Antibody Fv designs against Bacillus PXO1-73

The starting design is an antibody Fv of 233 residues, modelled against a mostly helical surface of PXO1-73 from Bacillus. All structures and effects described here come from computation, not from experiment.

Target sequence, possibly a single domain of the protein: MGDLIGDIFGGILMSIPSKKEKMIRKNFKLLKNETWFKEIEQRYGRLMLFNHSIREFVKKEDLEAILKDVKKTNEFRYELEGILKQEKI

Starting design: VH: QVQLVQSGAEVKKPGASVKVSCKASGYNIASYQMNWMRQAPGQGLEWMGWIYHDKGNITYADKFQGRVTFTLDTSISTAYMELSRLRSDDTAVYYCARIDFGKYPGAFDYWGQGTLVTVSS VL: DVVMTQSPLSLPVTLGQPASISCRSSQSLLNSYGDNKLHWYLQKPGQSPQLLIYLASKRASGVPDRFSGSGSGTDFTLKISRVEAEDVGVYYCMQDLDDHYTFGQGTKLEIK

Backbone model:
Amino acid sequence: MGDLIGDIFGGILMSIPSKKEKMIRKNFKLLKNETWFKEIEQRYGRLMLFNHSIREFVKKEDLEAILKDVKKTNEFRYELEGILKQEKI
Amino acid sequence: QVQLVQSGAEVKKPGASVKVSCKASGYNIASYQMNWMRQAPGQGLEWMGWIYHDKGNITYADKFQGRVTFTLDTSISTAYMELSRLRSDDTAVYYCARIDFGKYPGAFDYWGQGTLVTVSS
Amino acid sequence: DVVMTQSPLSLPVTLGQPASISCRSSQSLLNSYGDNKLHWYLQKPGQSPQLLIYLASKRASGVPDRFSGSGSGTDFTLKISRVEAEDVGVYYCMQDLDDHYTFGQGTKLEIK
């Protein structure tokens, strides 16, 4: 029934976030609670949140579990900063 | 520029405790792991553990579990290592070092100058 | 804990000659991103350790080209193509794959 509304009204369908878009939004909320991520936002500016490569990298089903483990968080930070450098943001 | 400055040399008797400070400048100490190592005279480096403020996470090497305590005071950007029930074989130079995540990921990119702790009767 | 074993423990070298130091780990240091979590430090006499090589093969800023690192998984090598007087000191490998970081025993490089 929700699919019918989205299909009939193309504008409503385009405004309904995909499963992947909802995951990216959730994951950015998790990251914004991290002090180190706030410092990265200050360094690179908030436009990084719209970068395609950054959004693809943040699209992870297990990010909440990653952020509870300091070692996995360190690896995630490393990869994120690598992408930011490559994108020359 | 990142800098780690440690407290001065200490002389202690067996059974006492020592608290070594490591004052950080040039970065936010709360968002990085602070690691502690020691080096007995003529010996290699020995990792003692780390503290990460934002998660309240602390890991101690098994050898020091129960005798060492790491703390952070973010208001003055200072890390502390306290070692209790000192023995003569705790005589060593103690180092703090920051783990890096960006430029040199996983490596200790900045080290304190070291603090000599001498334990003698 | 991951055990790190260095060889040799003592390395006398003639100035201008190459040097090679081995580091072996008790388990693979390759992480899920494909990085070898192995780093090399030099501790010059009377100084704090300093980073030379990170992630097995990458030189830290300011480290001369004569230093190179190689290897993957469990076997790693630090090479100095032409040893200079300033290279004297103790070389350590360190792993950061596990929560409990470990150093090799150290390799003392001396000029002969």

Binder residues carry the prefix H: (heavy chain) or L: (light chain), and target residues have none. Numbering runs sequentially along each chain.

The Fv sits mainly across the target's helix from Val70 to Glu79. CDR-H2 covers Val70, CDR-H3 lies against Asn74, Arg77 and Tyr78, CDR-L3 holds Lys71, and CDR-L1 faces Glu75 and Glu79. CDR-H1 reaches a separate stretch at Thr35, Trp36 and Glu39. Each step is compared with the parent sequence, meaning the best design up to that point.

1. L:Asn31→Arg/L:Asp99→Gly/L:Tyr101→Asp replaces, respectively, a hydrogen-bond partner of Glu75, a residue grazing Lys71 and a ring resting against Lys71. Carrying these replacements, the binder forms a weaker predicted interaction with the target than the parent sequence does. No reliable binding position emerges, so contacts cannot show which replacement is responsible, and none is kept.

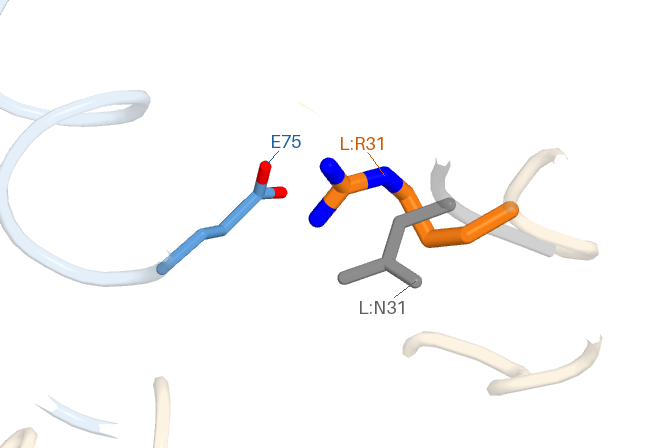
L:Asn31→Arg near Glu75, with the variant laid onto the parent's pose, the old side chain gray, the new one orange and the target blue. These views use one predicted model apiece and draw its polar contacts as dashes; only those that persist from model to model count as bonds in the text.

2. H:Trp50→Arg/L:Leu97→Gly/L:Tyr101→Gly removes the rings lying against Val70 and Lys71, along with a leucine at the edge of Lys71. For this variant, predicted binding deteriorates. Its placement is uncertain. Loss of aromatic cover is a plausible cause, though the three effects cannot be separated.

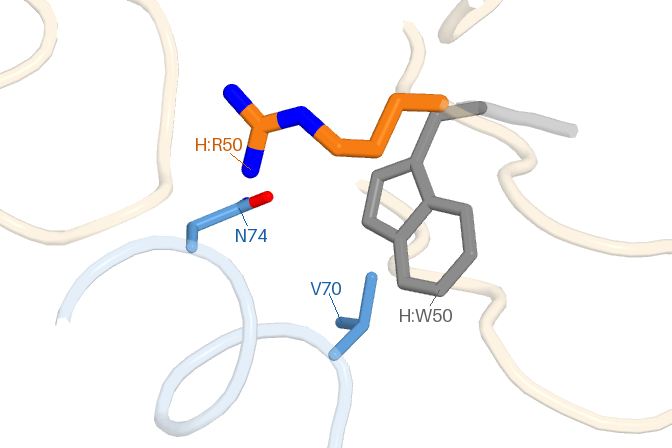
H:Trp50→Arg with target residues Val70 and Asn74.

3. H:Gln33→Met/L:Asp96→Glu/L:Asp98→Gln alters a polar group of residues. H:Gln33 hydrogen-bonds to Asn74, L:Asp96 holds Lys71 by a salt bridge and a backbone hydrogen bond, and L:Asp98 only brushes Lys71. Placed in the parent sequence, the set shifts computed binding unfavorably. The model finds no dependable pose. Methionine cannot reproduce an amide's hydrogen bonding and glutamate moves the charge outward, either of which may contribute.

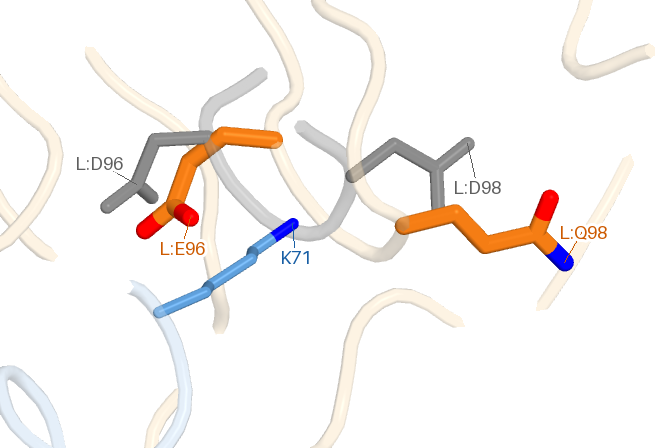
L:Asp96→Glu and L:Asp98→Gln beside the target's Lys71.

4. H:Pro105→Trp puts a large aromatic group where proline rests against Tyr78. Against the parent sequence, the prediction is about equivalent, and proline stays. Tryptophan keeps Tyr78 and reaches Glu79 and Gly82, while H:Ile99 meets Tyr78 and H:Phe101 meets Glu81. The position appears to tolerate bulk, but the added contacts bring no evident gain.

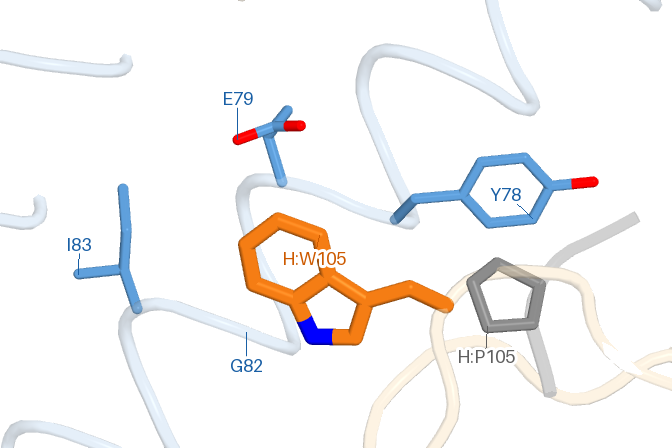
H:Pro105→Trp with target residues Tyr78, Glu79, Gly82 and Ile83.

5. L:Asp35→Glu lengthens an acidic side chain that sits close to the similarly charged Glu79. With this replacement, the modelled interaction is weaker than the parent's, and the binder cannot be placed with confidence. A likely explanation is that the longer side chain brings its negative charge closer to the target's acidic patch.

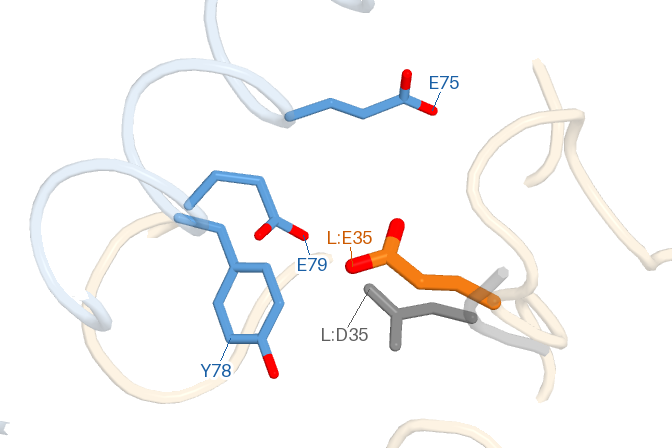
L:Asp35→Glu laid onto the parent's pose, with target residues Glu75, Tyr78 and Glu79.

6. H:Phe101→Met exchanges the ring lying against Asn74 and Arg77 for a flexible nonpolar chain. For this variant, predicted binding persists essentially unchanged, and the parent is retained. Methionine touches the same residues. Elsewhere, L:Tyr54 gains contact with Tyr78, while hydrogen bonds to Glu39 and Thr35 are lost. Methionine seems able to supply much the same packing as phenylalanine.

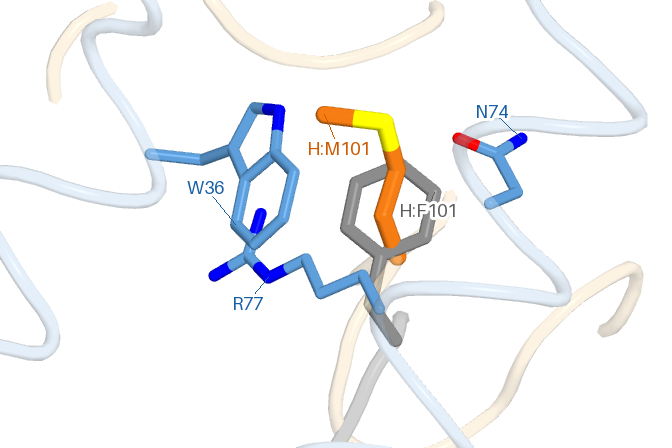
H:Phe101→Met with target residues Trp36, Asn74 and Arg77.

7. H:Phe101→Tyr adds a hydroxyl to that same ring beside Asn74 and Arg77. Placed in the parent sequence, it produces a large favorable shift in predicted binding and is carried forward. The ring now lies against Arg77 and Tyr78, although some packing elsewhere, at Thr35, Val70 and Glu75, lapses. A ring with a polar tip may suit this partly aromatic, partly charged surface, but the contacts do not fully explain the size of the gain.

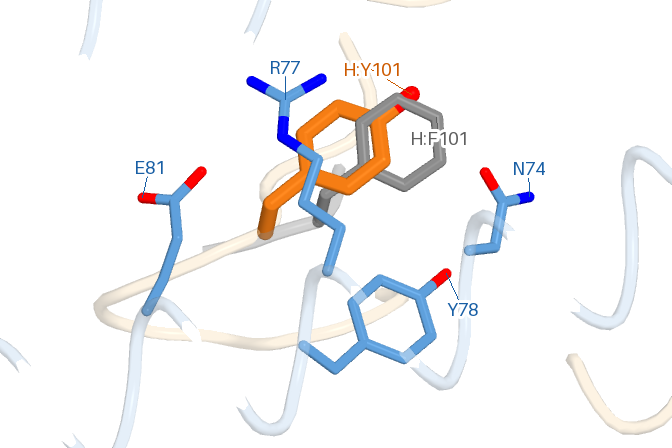
H:Phe101→Tyr with target residues Asn74, Arg77, Tyr78 and Glu81.

8. H:Asn57→Gln extends an amide that rests on Val70 by one methylene. Compared with the parent sequence, the computed result is worse, so asparagine stays. Glutamine keeps the Val70 contact and hydrogen-bonds to its backbone, but the binder moves and H:Ser31 loses its hydrogen bonds to Glu39 and Arg77. In this parent, the rearrangement apparently costs more than the new bond returns.

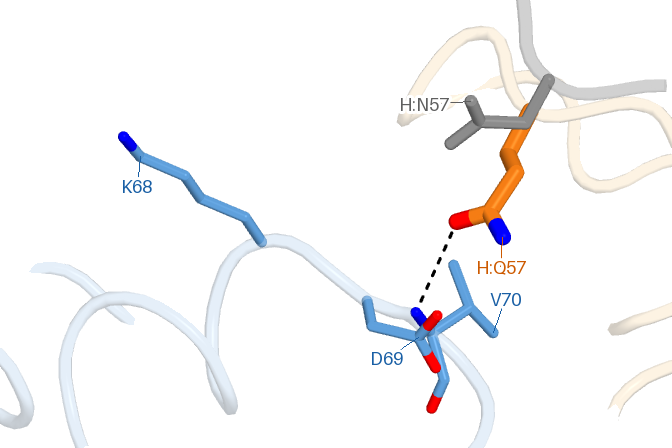
H:Asn57→Gln with target residues Lys68, Asp69 and Val70, the parent laid onto the new pose.

9. H:Ser31→Asn/H:Tyr52→Glu/L:Leu97→Phe spans three loops. The serine touches Trp36 and hydrogen-bonds to Glu39 and, through its backbone, Arg77. In this parent the tyrosine only skims Trp36 and Arg77, as the leucine does Lys71. Carrying the set, the binder is predicted to interact far more weakly. H:Asn31 retains only the Glu39 bond, the other new side chains make marginal contact, and H:Tyr101 leaves Tyr78, although CDR-L2 gains contact there. These losses, or an added acid near an acidic surface, could be responsible.

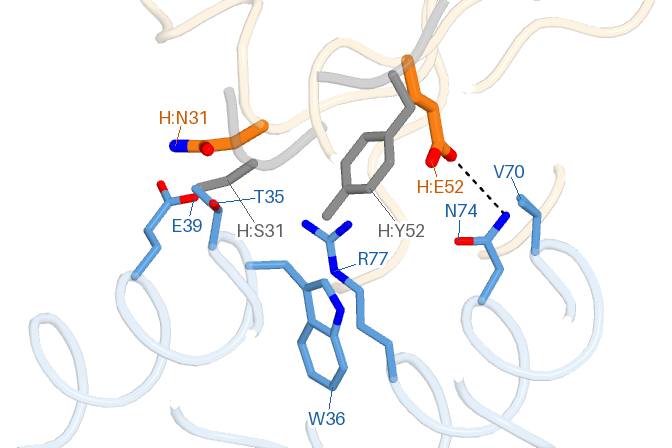
H:Ser31→Asn and H:Tyr52→Glu with target residues Thr35, Trp36, Glu39, Val70, Asn74 and Arg77.

10. H:Tyr101→Arg substitutes a positive side chain for the ring on Arg77 and Tyr78. For this variant, modelled binding deteriorates sharply, and no trustworthy pose is found. Arginine probably gives up the packing that tyrosine, phenylalanine and methionine can all provide, while setting a like charge beside Arg77.

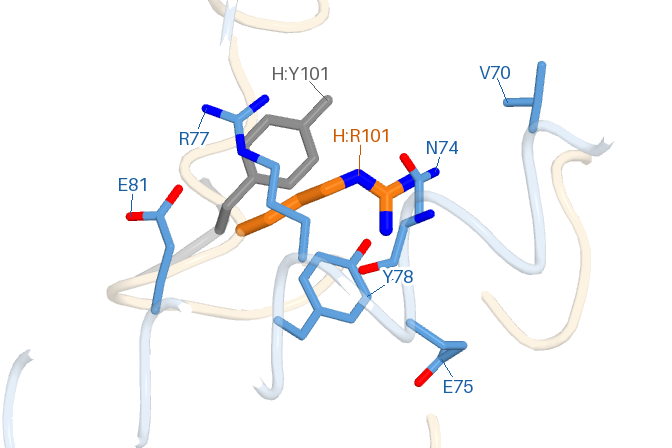
H:Tyr101→Arg laid onto the parent's pose, with target residues including Asn74, Arg77, Tyr78 and Glu81.

11. H:Gly102→Leu adds a side chain where glycine lies just within reach of Glu81 and Lys85. In the parent sequence, it shifts predicted binding unfavorably. Leucine does settle against Arg77 and Glu81, but the binder moves, losing hydrogen bonds from H:Ser31 and H:Asp54 and bringing L:Asp99 near the like charge of Asp69. The bulk seems to be accommodated at the expense of other loops.

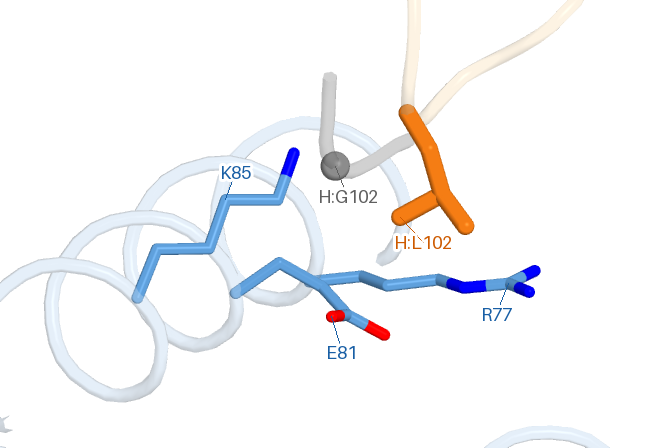
H:Gly102→Leu with target residues Arg77, Glu81 and Lys85.

12. H:Asp100→Leu swaps an acid in glancing contact with Tyr78 for a nonpolar residue. Relative to the parent sequence, the prediction is far worse, with no well-defined docking position. Target contacts do not account for this. The aspartate may instead support the shape of CDR-H3 and so help present the neighboring H:Tyr101.

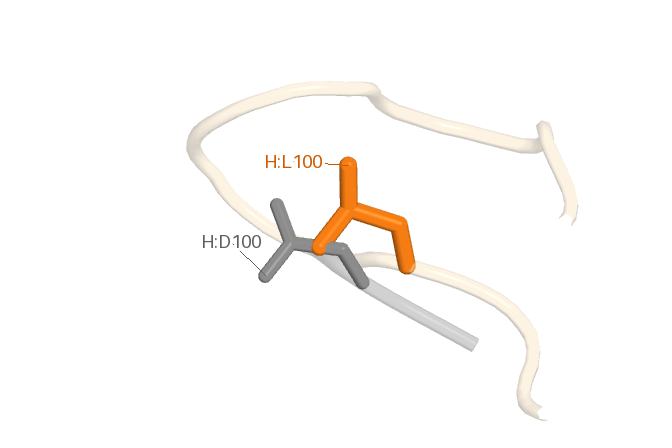
H:Asp100→Leu, with no target residue close enough to be drawn.

13. H:Asn28→Asp/H:Gly106→Phe/L:Asp35→Arg changes an asparagine now at the fringe of Thr35 and Glu39, a glycine grazing Tyr78, and the acid next to Glu79. Carrying all three, the binder forms a stronger predicted interaction and becomes the parent sequence. H:Phe106 lies across Asn74, Glu75 and Tyr78, L:Arg35 touches Tyr78 and forms a salt bridge with Glu79, and H:Asp28 has no lasting contact. The pose changes, bringing L:Tyr33 to Glu61 and releasing the H:Ser31 hydrogen bonds. Both the added aromatic surface and the switch from repulsion to attraction are plausible contributors, but neither is tested alone.

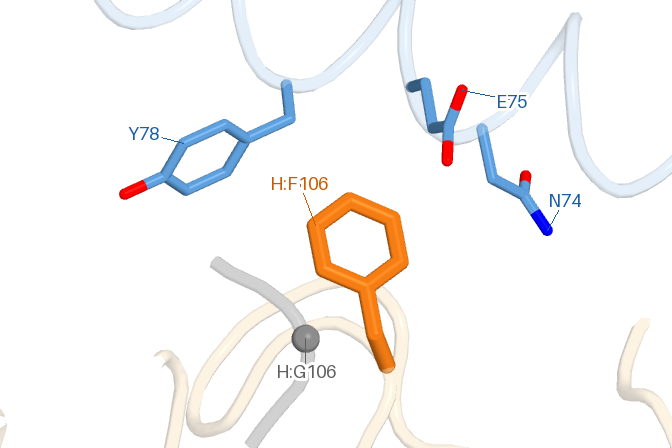
H:Gly106→Phe with target residues Asn74, Glu75 and Tyr78.

14. L:Asn31→Tyr/L:Tyr33→Arg/L:Leu55→Pro alters CDR-L1 and CDR-L2. The asparagine hydrogen-bonds to Glu75 and the leucine rests on Tyr78. The tyrosine lies among Phe57, Glu61, Glu75, Phe76 and Glu79, with a hydrogen bond to Glu61. For this variant, binding is expected to deteriorate greatly. L:Tyr31 touches Glu75 without a hydrogen bond, and L:Pro55 makes no consistent contact. In a shifted pose, L:Arg33 pairs with Glu79 while L:Arg35 loses that pairing, so the set appears to surrender broad packing merely to exchange one salt bridge for another.

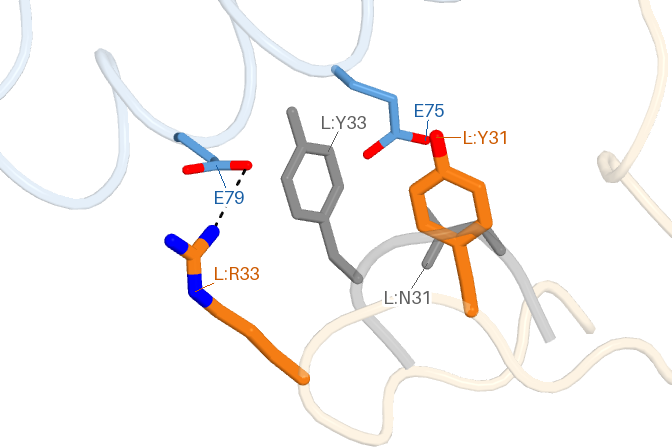
L:Tyr33→Arg and L:Asn31→Tyr with target residues Glu75 and Glu79, the parent laid onto the new pose.

15. H:Tyr52→Leu/L:Lys37→Tyr/L:Tyr101→Leu replaces the rings against Val70 and Lys71, and a lysine that sits near Lys71 and forms a salt bridge with Glu75. Introduced into the parent sequence, the set moves computed binding in the unfavorable direction. H:Leu52 still covers Val70, but L:Tyr37 meets Glu75 without a charge and L:Leu101 scarcely reaches Lys71. L:Asp96 also loses its salt bridge to Lys71, and H:Tyr101 its packing against Tyr78. Lost charge pairing and a looser hold on Lys71 are likely factors.

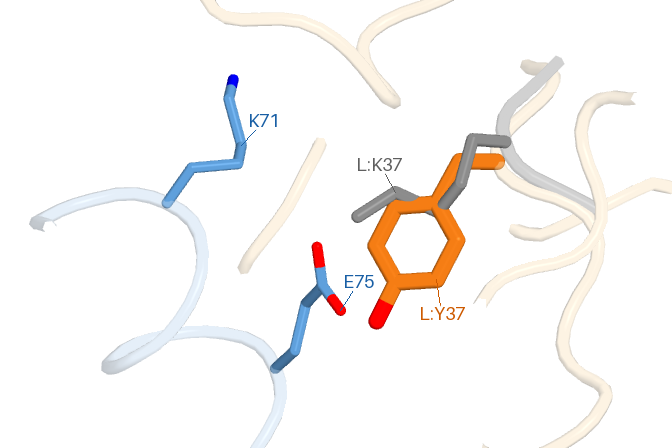
L:Lys37→Tyr with target residues Lys71 and Glu75.

16. H:Phe106→Arg/L:Leu97→Lys/L:Asp98→Gln changes the ring on Asn74, Glu75 and Tyr78, a leucine skimming Lys71 and Glu75, and an aspartate skimming Lys71. Set against the parent sequence, the modelled result is far worse, and the binder has no reliable placement. Losing the ring or making CDR-L3 more positive beside Lys71 could each contribute.

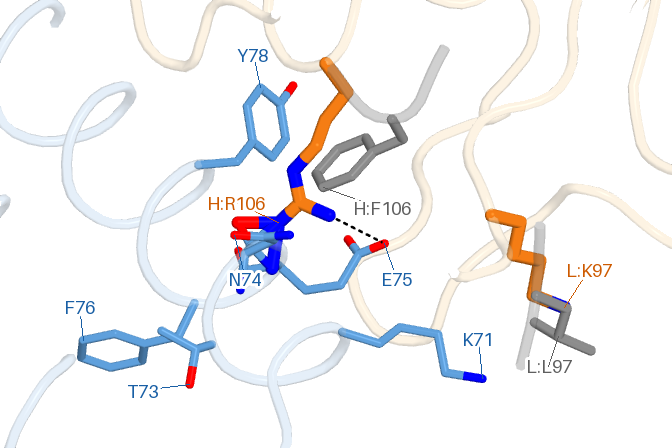
H:Phe106→Arg and L:Leu97→Lys with target residues including Lys71, Asn74, Glu75 and Tyr78.

17. H:Asn57→Gln is applied to the current parent, in which the asparagine only brushes Lys68 and Val70. Carrying it, the binder forms a stronger predicted interaction, and the replacement is kept. Glutamine rests against Asp69 and hydrogen-bonds to the Val70 backbone. The L:Asp98 backbone gains a bond to Lys71, while L:Asn31 loses some contact with Glu75. The contrast with step 8 suggests that context decides: here the bond forms without moving the binder, and the H:Ser31 bonds are already gone.

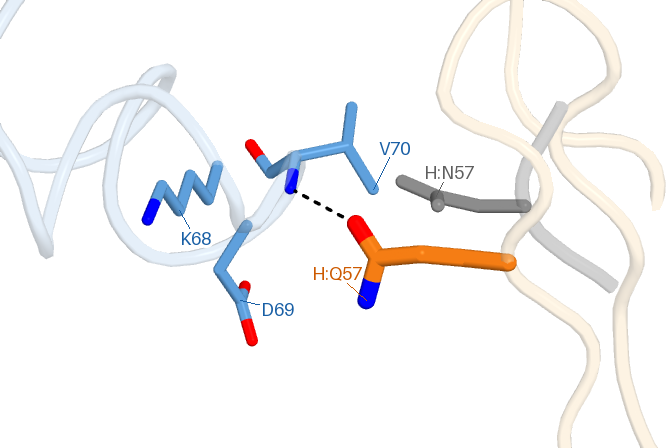
H:Asn57→Gln with target residues Lys68, Asp69 and Val70.

18. H:Gln57→Asp puts a shorter, acidic side chain in place of the amide touching Asp69 and bonding to the Val70 backbone. For this variant, predicted binding deteriorates severely, and glutamine stays. Aspartate hardly reaches Lys68 and Val70, and H:Tyr101 loses its packing against Tyr78 and its hydrogen bonds to the Arg77 and Tyr78 backbone. Aspartate probably suffers because it cannot donate glutamine's hydrogen bond and brings negative charge toward Asp69.

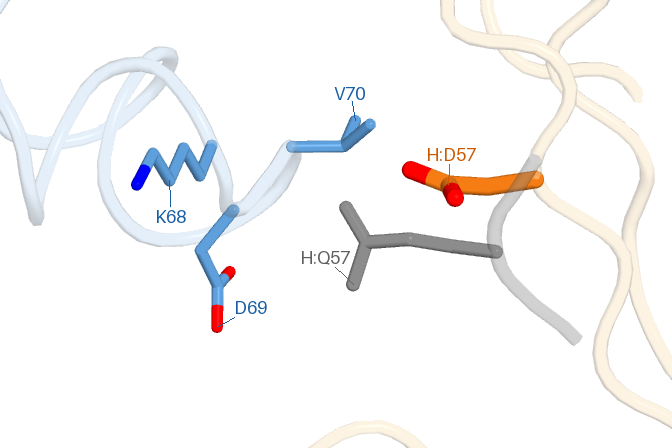
H:Gln57→Asp with target residues Lys68, Asp69 and Val70.

The best design overall is that of step 17, which carries H:Asn28→Asp/H:Asn57→Gln/H:Phe101→Tyr/H:Gly106→Phe/L:Asp35→Arg. It is predicted to bind far better than the starting design, and its interface is modelled with confidence.

Final design: VH: QVQLVQSGAEVKKPGASVKVSCKASGYDIASYQMNWMRQAPGQGLEWMGWIYHDKGQITYADKFQGRVTFTLDTSISTAYMELSRLRSDDTAVYYCARIDYGKYPFAFDYWGQGTLVTVSS VL: DVVMTQSPLSLPVTLGQPASISCRSSQSLLNSYGRNKLHWYLQKPGQSPQLLIYLASKRASGVPDRFSGSGSGTDFTLKISRVEAEDVGVYYCMQDLDDHYTFGQGTKLEIK

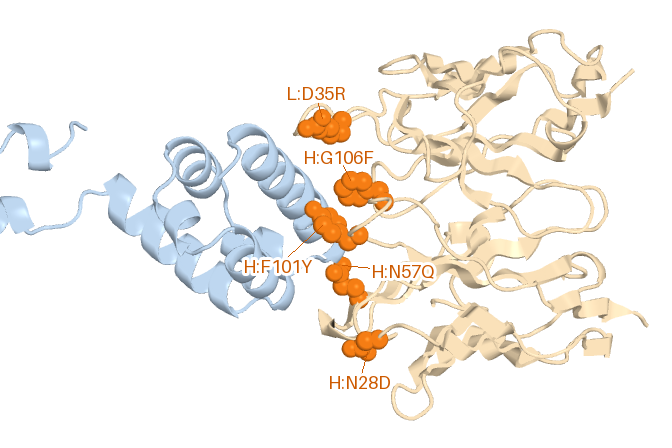
The whole final complex, with the target pale blue, the binder pale orange and the side chains that differ from the start as orange spheres.

The predictions favor a binder that surrounds the helix from Val70 to Glu81 with aromatic side chains. The clearest single preference is for H:Tyr101, which in the final model lies against Asn74, Arg77, Tyr78 and Glu81 and hydrogen-bonds to the target's backbone. H:Pro105, H:Phe106 and L:Leu55 also gather around Tyr78. H:Trp50, H:Tyr52 and L:Tyr101 cover Val70 and Lys71, and L:Tyr33 reaches Phe57, Glu61 and Phe76, although these rings and H:Phe106 are tested only in combinations.

Around that core, the favored models place positive residues opposite the target's acids: L:Arg35 at Glu79, L:Lys37 at Glu75 and H:Lys55 at Glu34. The CDR-L3 backbone holds Lys71, and H:Gln57 supplies an amide long enough to reach the Val70 backbone, a benefit seen only with the step 13 replacements present.

The predictions argue against a longer acid facing Glu79, an acid near Asp69, arginine in place of H:Tyr101, and leucine in place of H:Asp100 or H:Gly102, however little those two touch the target. They also disfavor combinations that strip rings from the interface. A new contact is best judged by what happens to the rest of the pose.